Client: What is the target?

Consultant: A bacterial DUF433 domain-containing protein, possibly just one domain of it. The site is a largely helical surface, with hydrophobic side chains bordered by polar groups and loops.

Client: The target sequence is MRRATSNAYNKLIKLAFEEQKLMFNNSSIISVSPDVMGGTPVFAGTRVPVQTLLDYLKAGESINDFLDGFPTVTREQVIAFLEEAGNNLVSMVA

The starting minibinder is SMIEETSSLLQVFAAVRDVARAIEGARPGDEPEVLEALYRARDILAHAVRLMPGRRRVREMYEATLELIEEWKQERREYLAARAAAQ

Folding the sequences together gives this model.
Amino acid sequence: MRRATSNAYNKLIKLAFEEQKLMFNNSSIISVSPDVMGGTPVFAGTRVPVQTLLDYLKAGESINDFLDGFPTVTREQVIAFLEEAGNNLVSMVA
Amino acid sequence: SMIEETSSLLQVFAAVRDVARAIEGARPGDEPEVLEALYRARDILAHAVRLMPGRRRVREMYEATLELIEEWKQERREYLAARAAAQ
Repeated sequence: MRRATSNAYNKLIKLAFEEQKLMFNNSSIISVSPDVMGGTPVFAGTRVPVQTLLDYLKAGESINDFLDGFPTVTREQVIAFLEEAGNNLVSMVA
Repeated sequence: SMIEETSSLLQVFAAVRDVARAIEGARPGDEPEVLEALYRARDILAHAVRLMPGRRRVREMYEATLELIEEWKQERREYLAARAAAQ
């Protein structure tokens, strides 16, 4: 089956794109580029994945521990991301 | 929690990118590699649907992934039948 003729494939790609776009209201905090880690969302101006912050927090590590390990990321970027992510999740529930 | 939901969505996006790369790079006989990416995406999406049941697009991505699995299982069957006929 050709990718271009699969309704399921086109739908999957479109839905993922739209959900990702809704998740990031302010792209100045987060950068998504195929030239950086294959399109993995990173903090703007860095190669540090947003997922790395989330892994730290899920493990019970502090924001300070994260910033110590990844000093190219600023506290302001982390706080802005968490505020934006929380706001987007609330607005998407409806 | 917000952190768990955000992490789950980021994993969904990564899994869908992996599916796209696998499908776009696939040649006849590569169906198992595509199916592996689809199975990983299915498991990630199943978790995301349970975590975020009110997110319609996440549920629809899950359903589309299930359809793609069936399509690529059929691609694999057709590939094997064609190879057997050529022997």

Consultant: All structures and binding effects here are computed, and would need experiments to confirm them.

Client: Take binder substitutions Glu5→Asp and Arg57→His. Glu5 rests on target Leu89; Arg57 touches target Leu15 and forms a salt bridge with Glu19. What is the net effect on binding?

Consultant: Essentially none is predicted, so the starting sequence remains the working design. Asp5 still meets Leu89, and His57 keeps Leu15 while hydrogen-bonding to Glu19, which may compensate for the salt bridge.

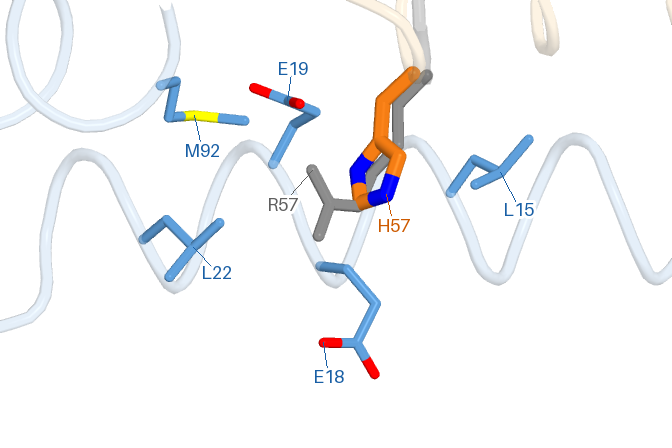
Arg57→His near target Leu15 and Glu19, with the old side chain gray, the new one orange and target residues blue. These views use one predicted model apiece and draw its polar contacts as dashes; only those that persist from model to model count as bonds in the text.

Client: What's the outcome of Glu5→Met with Thr6→Leu? In the binder's first helix, Glu5 touches target Leu89, and Thr6 touches Met23 and Leu54.

Consultant: A large predicted improvement, and this becomes the working design. Met5 stays on Leu89, while Leu6 adds target Phe81, Ala85 and Leu89 to threonine's partners. Nonpolar side chains probably suit this greasy patch better, though the two substitutions aren't tested separately.

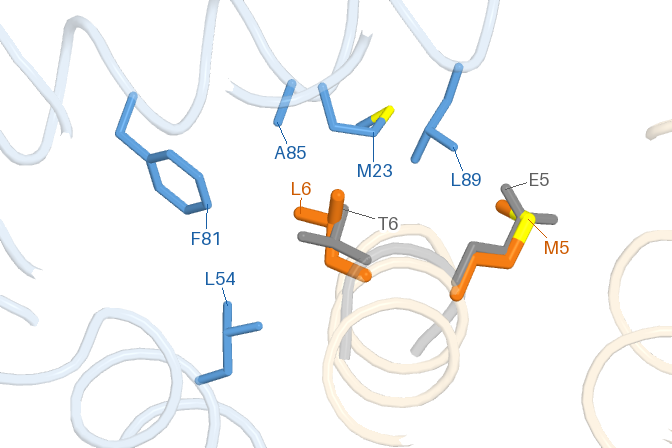
Thr6→Leu and Glu5→Met beside target Met23, Leu54, Phe81, Ala85 and Leu89.

Client: What happens with Ile3→Leu, Val16→Ile and Arg17→Gln? Ile3 contacts target Leu54, Leu57 and Lys58, and Val16 contacts Leu12 and Ala16. Arg17 hydrogen-bonds to target Gln20 and the Gly39 backbone.

Consultant: Predicted binding gets weaker. Ile16 keeps the same partners, but Leu3 loses Leu54 and Gln17 loses Gln20. Glutamine may be too short to span both helix and loop.

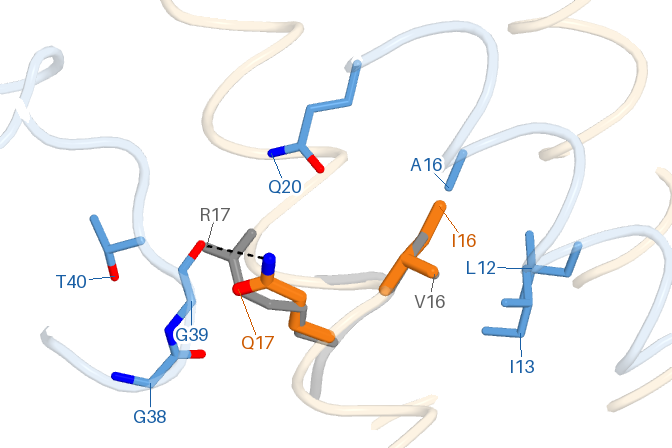
Arg17→Gln and Val16→Ile near target Leu12, Ala16, Gln20 and Gly39.

Client: Are Val19→Tyr and Gly54→Asn predicted to strengthen or weaken binding? Val19 only grazes target Leu12, and Gly54, in a binder loop, grazes target Ala94.

Consultant: Neither; it stays about the same, and they aren't kept. Tyr19 lies against target Tyr9 and Leu12, while Asn54 merely brushes Val93. Binder Ala20 and Glu24 lose their contacts with Tyr9, perhaps cancelling any gain.

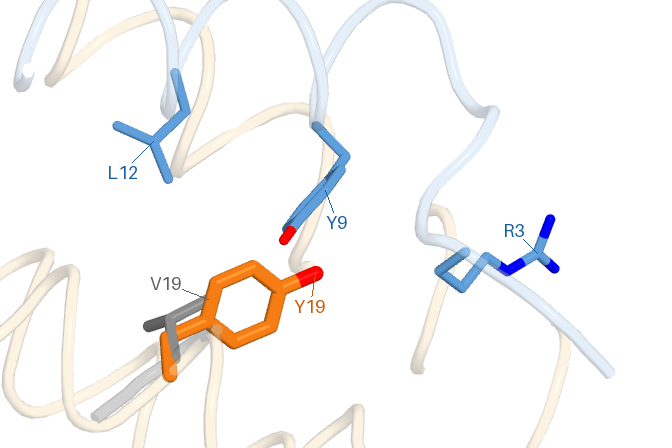
Val19→Tyr beside target Arg3, Tyr9 and Leu12.

Client: Binder Leu9 touches target Met23, and Ile23 touches target Arg3 and Tyr9. True or false: Leu9→Phe with Ile23→Pro would cost some binding.

Consultant: True, a loss is predicted. Phe9 adds target Glu19, Leu89 and Met92, but Pro23 leaves Tyr9 and scarcely reaches Arg3. Proline lacks a backbone NH and may disturb the end of the helix, though Phe9 could also contribute.

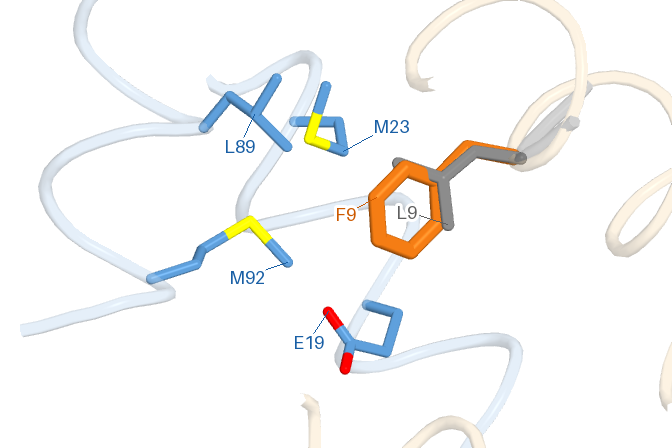
Leu9→Phe among target Glu19, Met23, Leu89 and Met92.

Client: Consider Leu10→Val, Glu24→Arg and Arg57→Lys. Leu10 contacts target Phe24, Pro41, Val50, Gln51 and Leu54. Glu24 hydrogen-bonds to target Tyr9, and Arg57 now touches Leu15 and pairs with Glu18. What is the net effect?

Consultant: A predicted gain, and all three enter the working design. Val10 keeps only Phe24 and Gln51, Arg24 hardly touches Tyr9, and Lys57 keeps Leu15 while pairing with Glu19. Binder Val16 gains target Ile13, and Arg55 gains Val93. The helices may settle better, but the contacts don't clearly explain the gain.

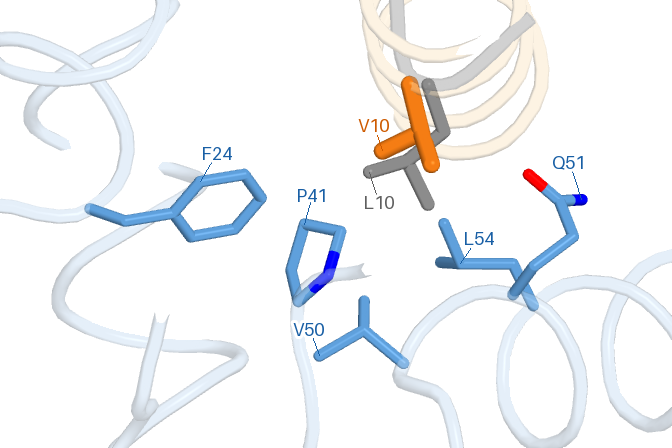
Leu10→Val near target Phe24, Pro41, Val50, Gln51 and Leu54.

Client: What's the outcome of Ser7→Gly with Ala26→Gly? Ser7 hydrogen-bonds to target Gln51 and Lys58 and touches Leu54. Ala26, in a binder loop, has a backbone hydrogen bond to target Arg2.

Consultant: A reduction in predicted binding. Gly7 has no hydroxyl for those bonds and only skims Gln51 and Leu54, while Gly26 makes no lasting contact. Glycine's flexibility may also loosen the helix and loop.

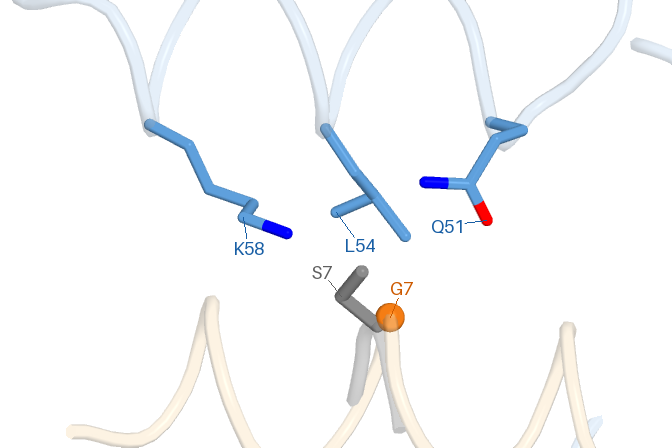
Ser7→Gly opposite target Gln51, Leu54 and Lys58.

Client: What happens if we go with Met5→Leu, Ala20→Lys and Glu75→Asp? Met5 touches target Leu89, and Ala20 touches Tyr9. Glu75, in the third helix, bonds to the target's Met1 backbone and pairs with Arg3.

Consultant: Predicted binding is roughly unchanged, so the working design stands. Leu5 keeps Leu89, Lys20 shifts to target Ile13, and Asp75 pairs with Arg2 instead. These look like even trades.

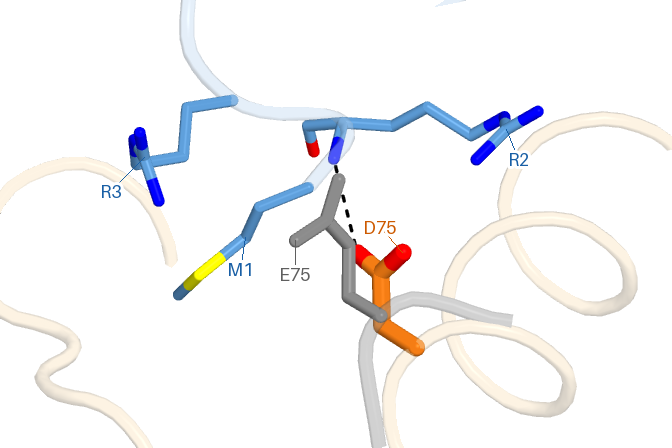
Glu75→Asp beside target Met1, Arg2 and Arg3.

Client: Should Ile3→Phe, Ala26→Glu and Glu75→Trp strengthen or weaken binding? Ile3 sits against target Leu54, Leu57 and Lys58, Ala26 bonds to Arg2, and Glu75 holds Met1 and Arg3.

Consultant: They're predicted to weaken it. Phe3 retains only Leu57. Glu26 swaps the Arg2 bond for a salt bridge to Arg3, while Trp75 lies on Arg3 with no charge to offer and loses Met1. The new bridge apparently can't offset those losses.

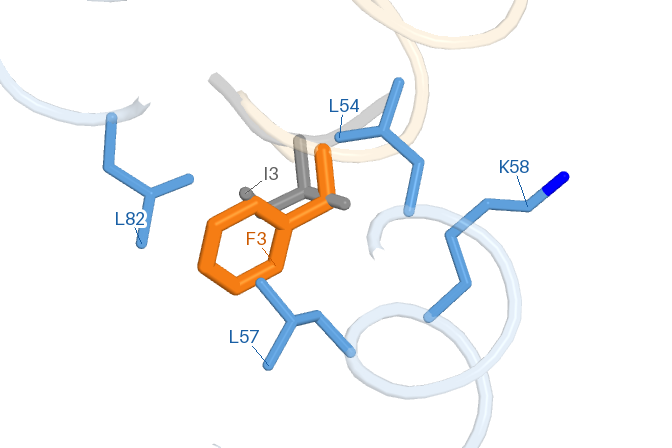
Ile3→Phe near target Leu54, Leu57, Lys58 and Leu82.

Client: Arg17 bonds to target Gln20 and the Gly38 and Gly39 backbone, Ala26 bonds to Arg2, and Leu68 rests on Ala8 and Tyr9. True or false: Arg17→Glu, Ala26→Met and Leu68→Asn would cost binding.

Consultant: True, and the predicted loss is large. Glu17 only brushes Gly38, and Met26 has no stable contact. Asn68 keeps leucine's partners and bonds to their backbone. Glutamate can't donate hydrogen bonds as arginine does, which plausibly explains part of the loss.

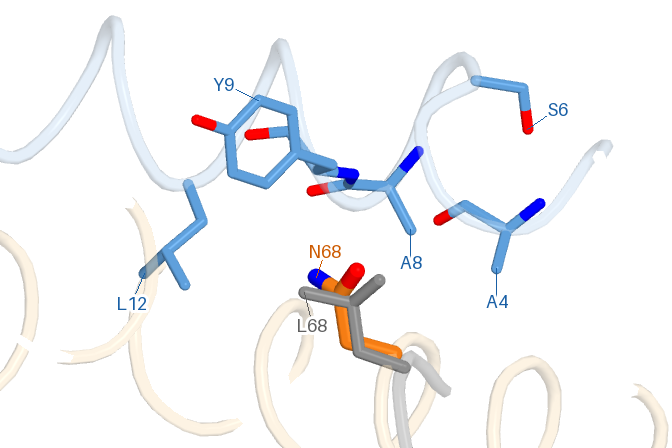
Leu68→Asn beside target Ala8, Tyr9 and Leu12.

Client: What is the net effect of Ile3→Phe, Leu6→Arg and Arg17→Asp? Ile3 contacts target Leu54, Leu57 and Lys58; Leu6 contacts Met23, Leu54, Ala85 and Leu89; Arg17 holds Gln20 and the glycine loop.

Consultant: A large net loss in predicted binding, and the binder shifts position. Phe3 and Asp17 make no consistent contact, and Arg6 just grazes target Met23 and Ser27. A charge is probably unwelcome in the hydrophobic patch, but three anchors change together.

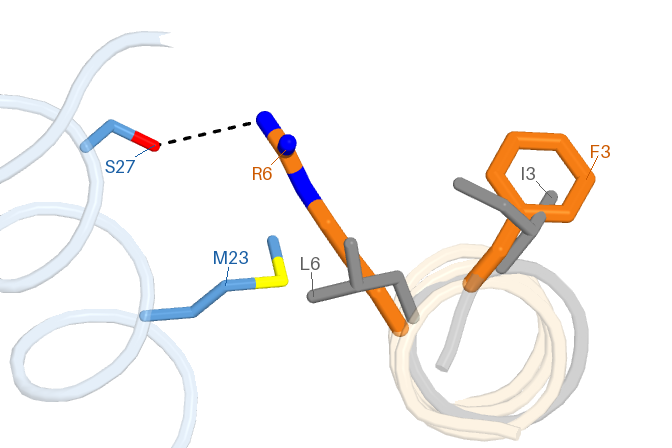
Leu6→Arg and Ile3→Phe near target Met23 and Ser27, with the old binder overlaid on the new pose.

Client: What's the outcome of Leu9→Ala with Met61→Tyr? Leu9 now lightly touches target Met23, Leu89 and Met92, while Met61 lies on Leu12, Leu15 and Ala16.

Consultant: A sharp predicted reduction. Ala9 only skims Met23. Tyr61 keeps methionine's partners and adds bonds to the Leu15 and Ala16 backbone, yet binder Met2, Ile3 and Leu6 all lose contacts. The rigid ring, the smaller residue at 9, or both may unseat the first helix.

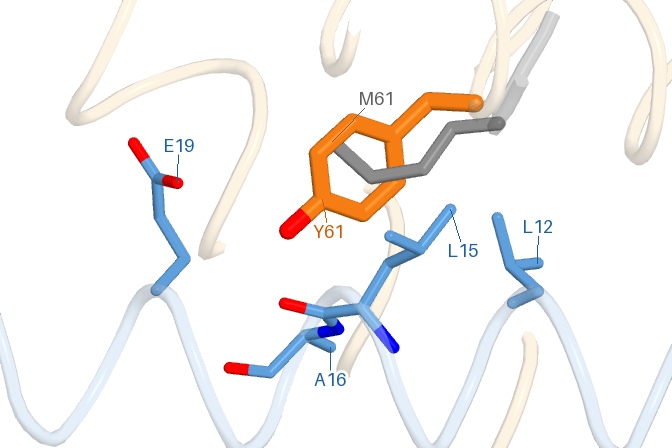
Met61→Tyr against target Leu12, Leu15, Ala16 and Glu19.

Client: What happens with Val10→Ser and Arg17→Met? Val10 touches target Phe24 and Gln51, and Arg17 bonds to Gln20, Gly38 and Gly39.

Consultant: Modelled binding gets much weaker. Ser10 hydrogen-bonds to Gln51 but leaves Phe24. Met17 moves to target Phe17 and gives up arginine's bonds, and binder Phe13 loses Glu19 and Phe24. Each substitution seems to offer the wrong polarity for its spot.

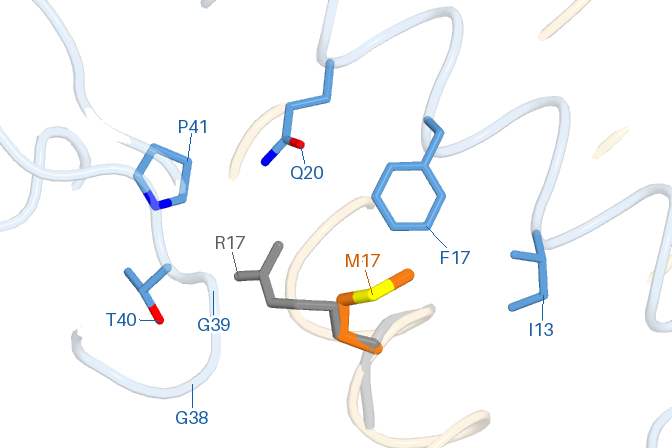
Arg17→Met near target Phe17, Gln20, Gly38 and Gly39.

Client: Are Leu6→Tyr, Phe13→Asn and Glu78→Leu expected to strengthen or weaken binding? Leu6 occupies the patch around target Met23 and Leu54, Phe13 covers Glu19, Gln20 and Phe24, and Glu78 scarcely meets Met1.

Consultant: They're expected to weaken it greatly. Tyr6 adds target Phe81 and a bond to the Met23 backbone, but Asn13 keeps only Gln20, now with a hydrogen bond, and Leu78 has no steady partner. Crowding at 6 and lost aromatic packing at 13 are both plausible causes.

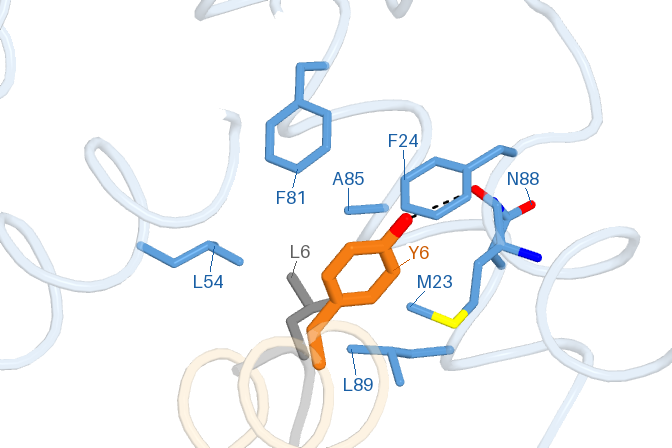
Leu6→Tyr among target Met23, Leu54, Phe81, Ala85 and Leu89.

Client: Leu6 touches target Met23, Leu54, Ala85 and Leu89, and Ser7 bonds to Gln51 and Lys58. True or false: Leu6→Phe with Ser7→Asn would cost binding.

Consultant: True, a great deal by prediction. Phe6 keeps the same partners, but Asn7 loses Lys58, and binder Ile3 loses Leu54 and Lys58. The bulkier pair may prop the helix away from the target.

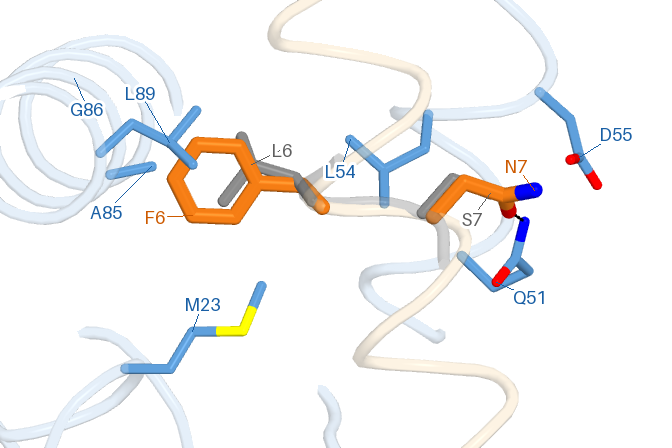
Leu6→Phe and Ser7→Asn near target Met23, Gln51, Leu54 and Leu89.

Client: What is the net effect of Leu6→Ala with Leu9→Tyr? Leu6 spans that same patch, while Leu9 skims target Met23, Leu89 and Met92.

Consultant: A large predicted loss. Ala6 reaches only Leu54. Tyr9 lies against Met23, Leu89 and Met92 and hydrogen-bonds to target Glu19, but that apparently can't make up for an underfilled patch.

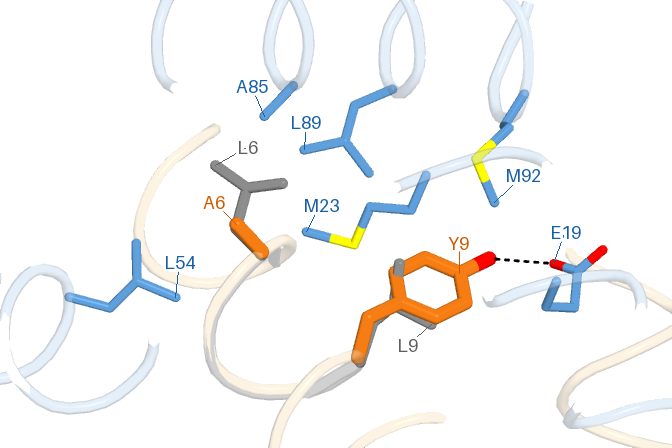
Leu6→Ala and Leu9→Tyr near target Glu19, Met23, Leu54 and Leu89.

Client: Which design is best overall?

Consultant: The one carrying Glu5→Met, Thr6→Leu, Leu10→Val, Glu24→Arg and Arg57→Lys. It is predicted to bind far better than the start, with a confidently modelled interface.

Its sequence is SMIEMLSSLVQVFAAVRDVARAIRGARPGDEPEVLEALYRARDILAHAVRLMPGRRKVREMYEATLELIEEWKQERREYLAARAAAQ

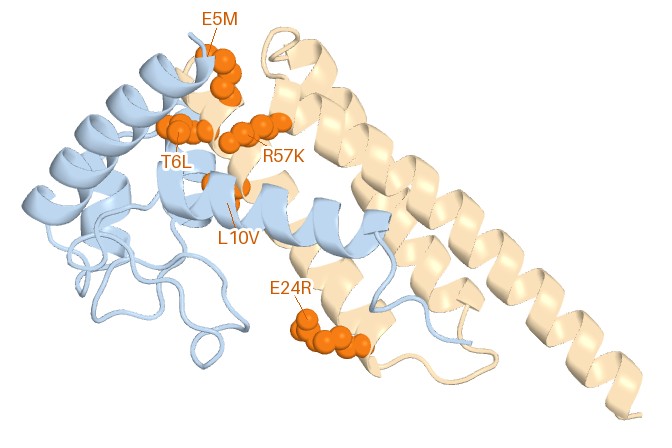
The final complex, with the target pale blue, the binder pale orange and side chains that differ from the start as orange spheres.

Client: So what does this target want from a binder?

Consultant: Substitutions came in groups, so individual preferences are inferences. The predictions favor a first helix with medium-sized hydrophobic side chains: Leu6 among target Met23, Leu54, Ala85 and Leu89, Ile3 by Leu57, methionine or leucine at 5, and Val10 beside Phe24, which the aromatic Phe13 also covers. They favor a small hydroxyl at binder position 7 for target Gln51 and Lys58, and arginine at 17 for Gln20 and the glycine loop.

Elsewhere they favor keeping binder Met61 and Leu68 against the target's first helix, Ala26 by Arg2, positive charges at 55 and 57 near Glu19, and an acid at 75 near the target's N-terminal arginines. Avoid charged, tiny or aromatic residues at binder position 6, proline at 23, and replacing Ile3, Ser7, Leu9 or Arg17. Extra contacts from a bigger side chain count for little in these predictions when established ones are lost.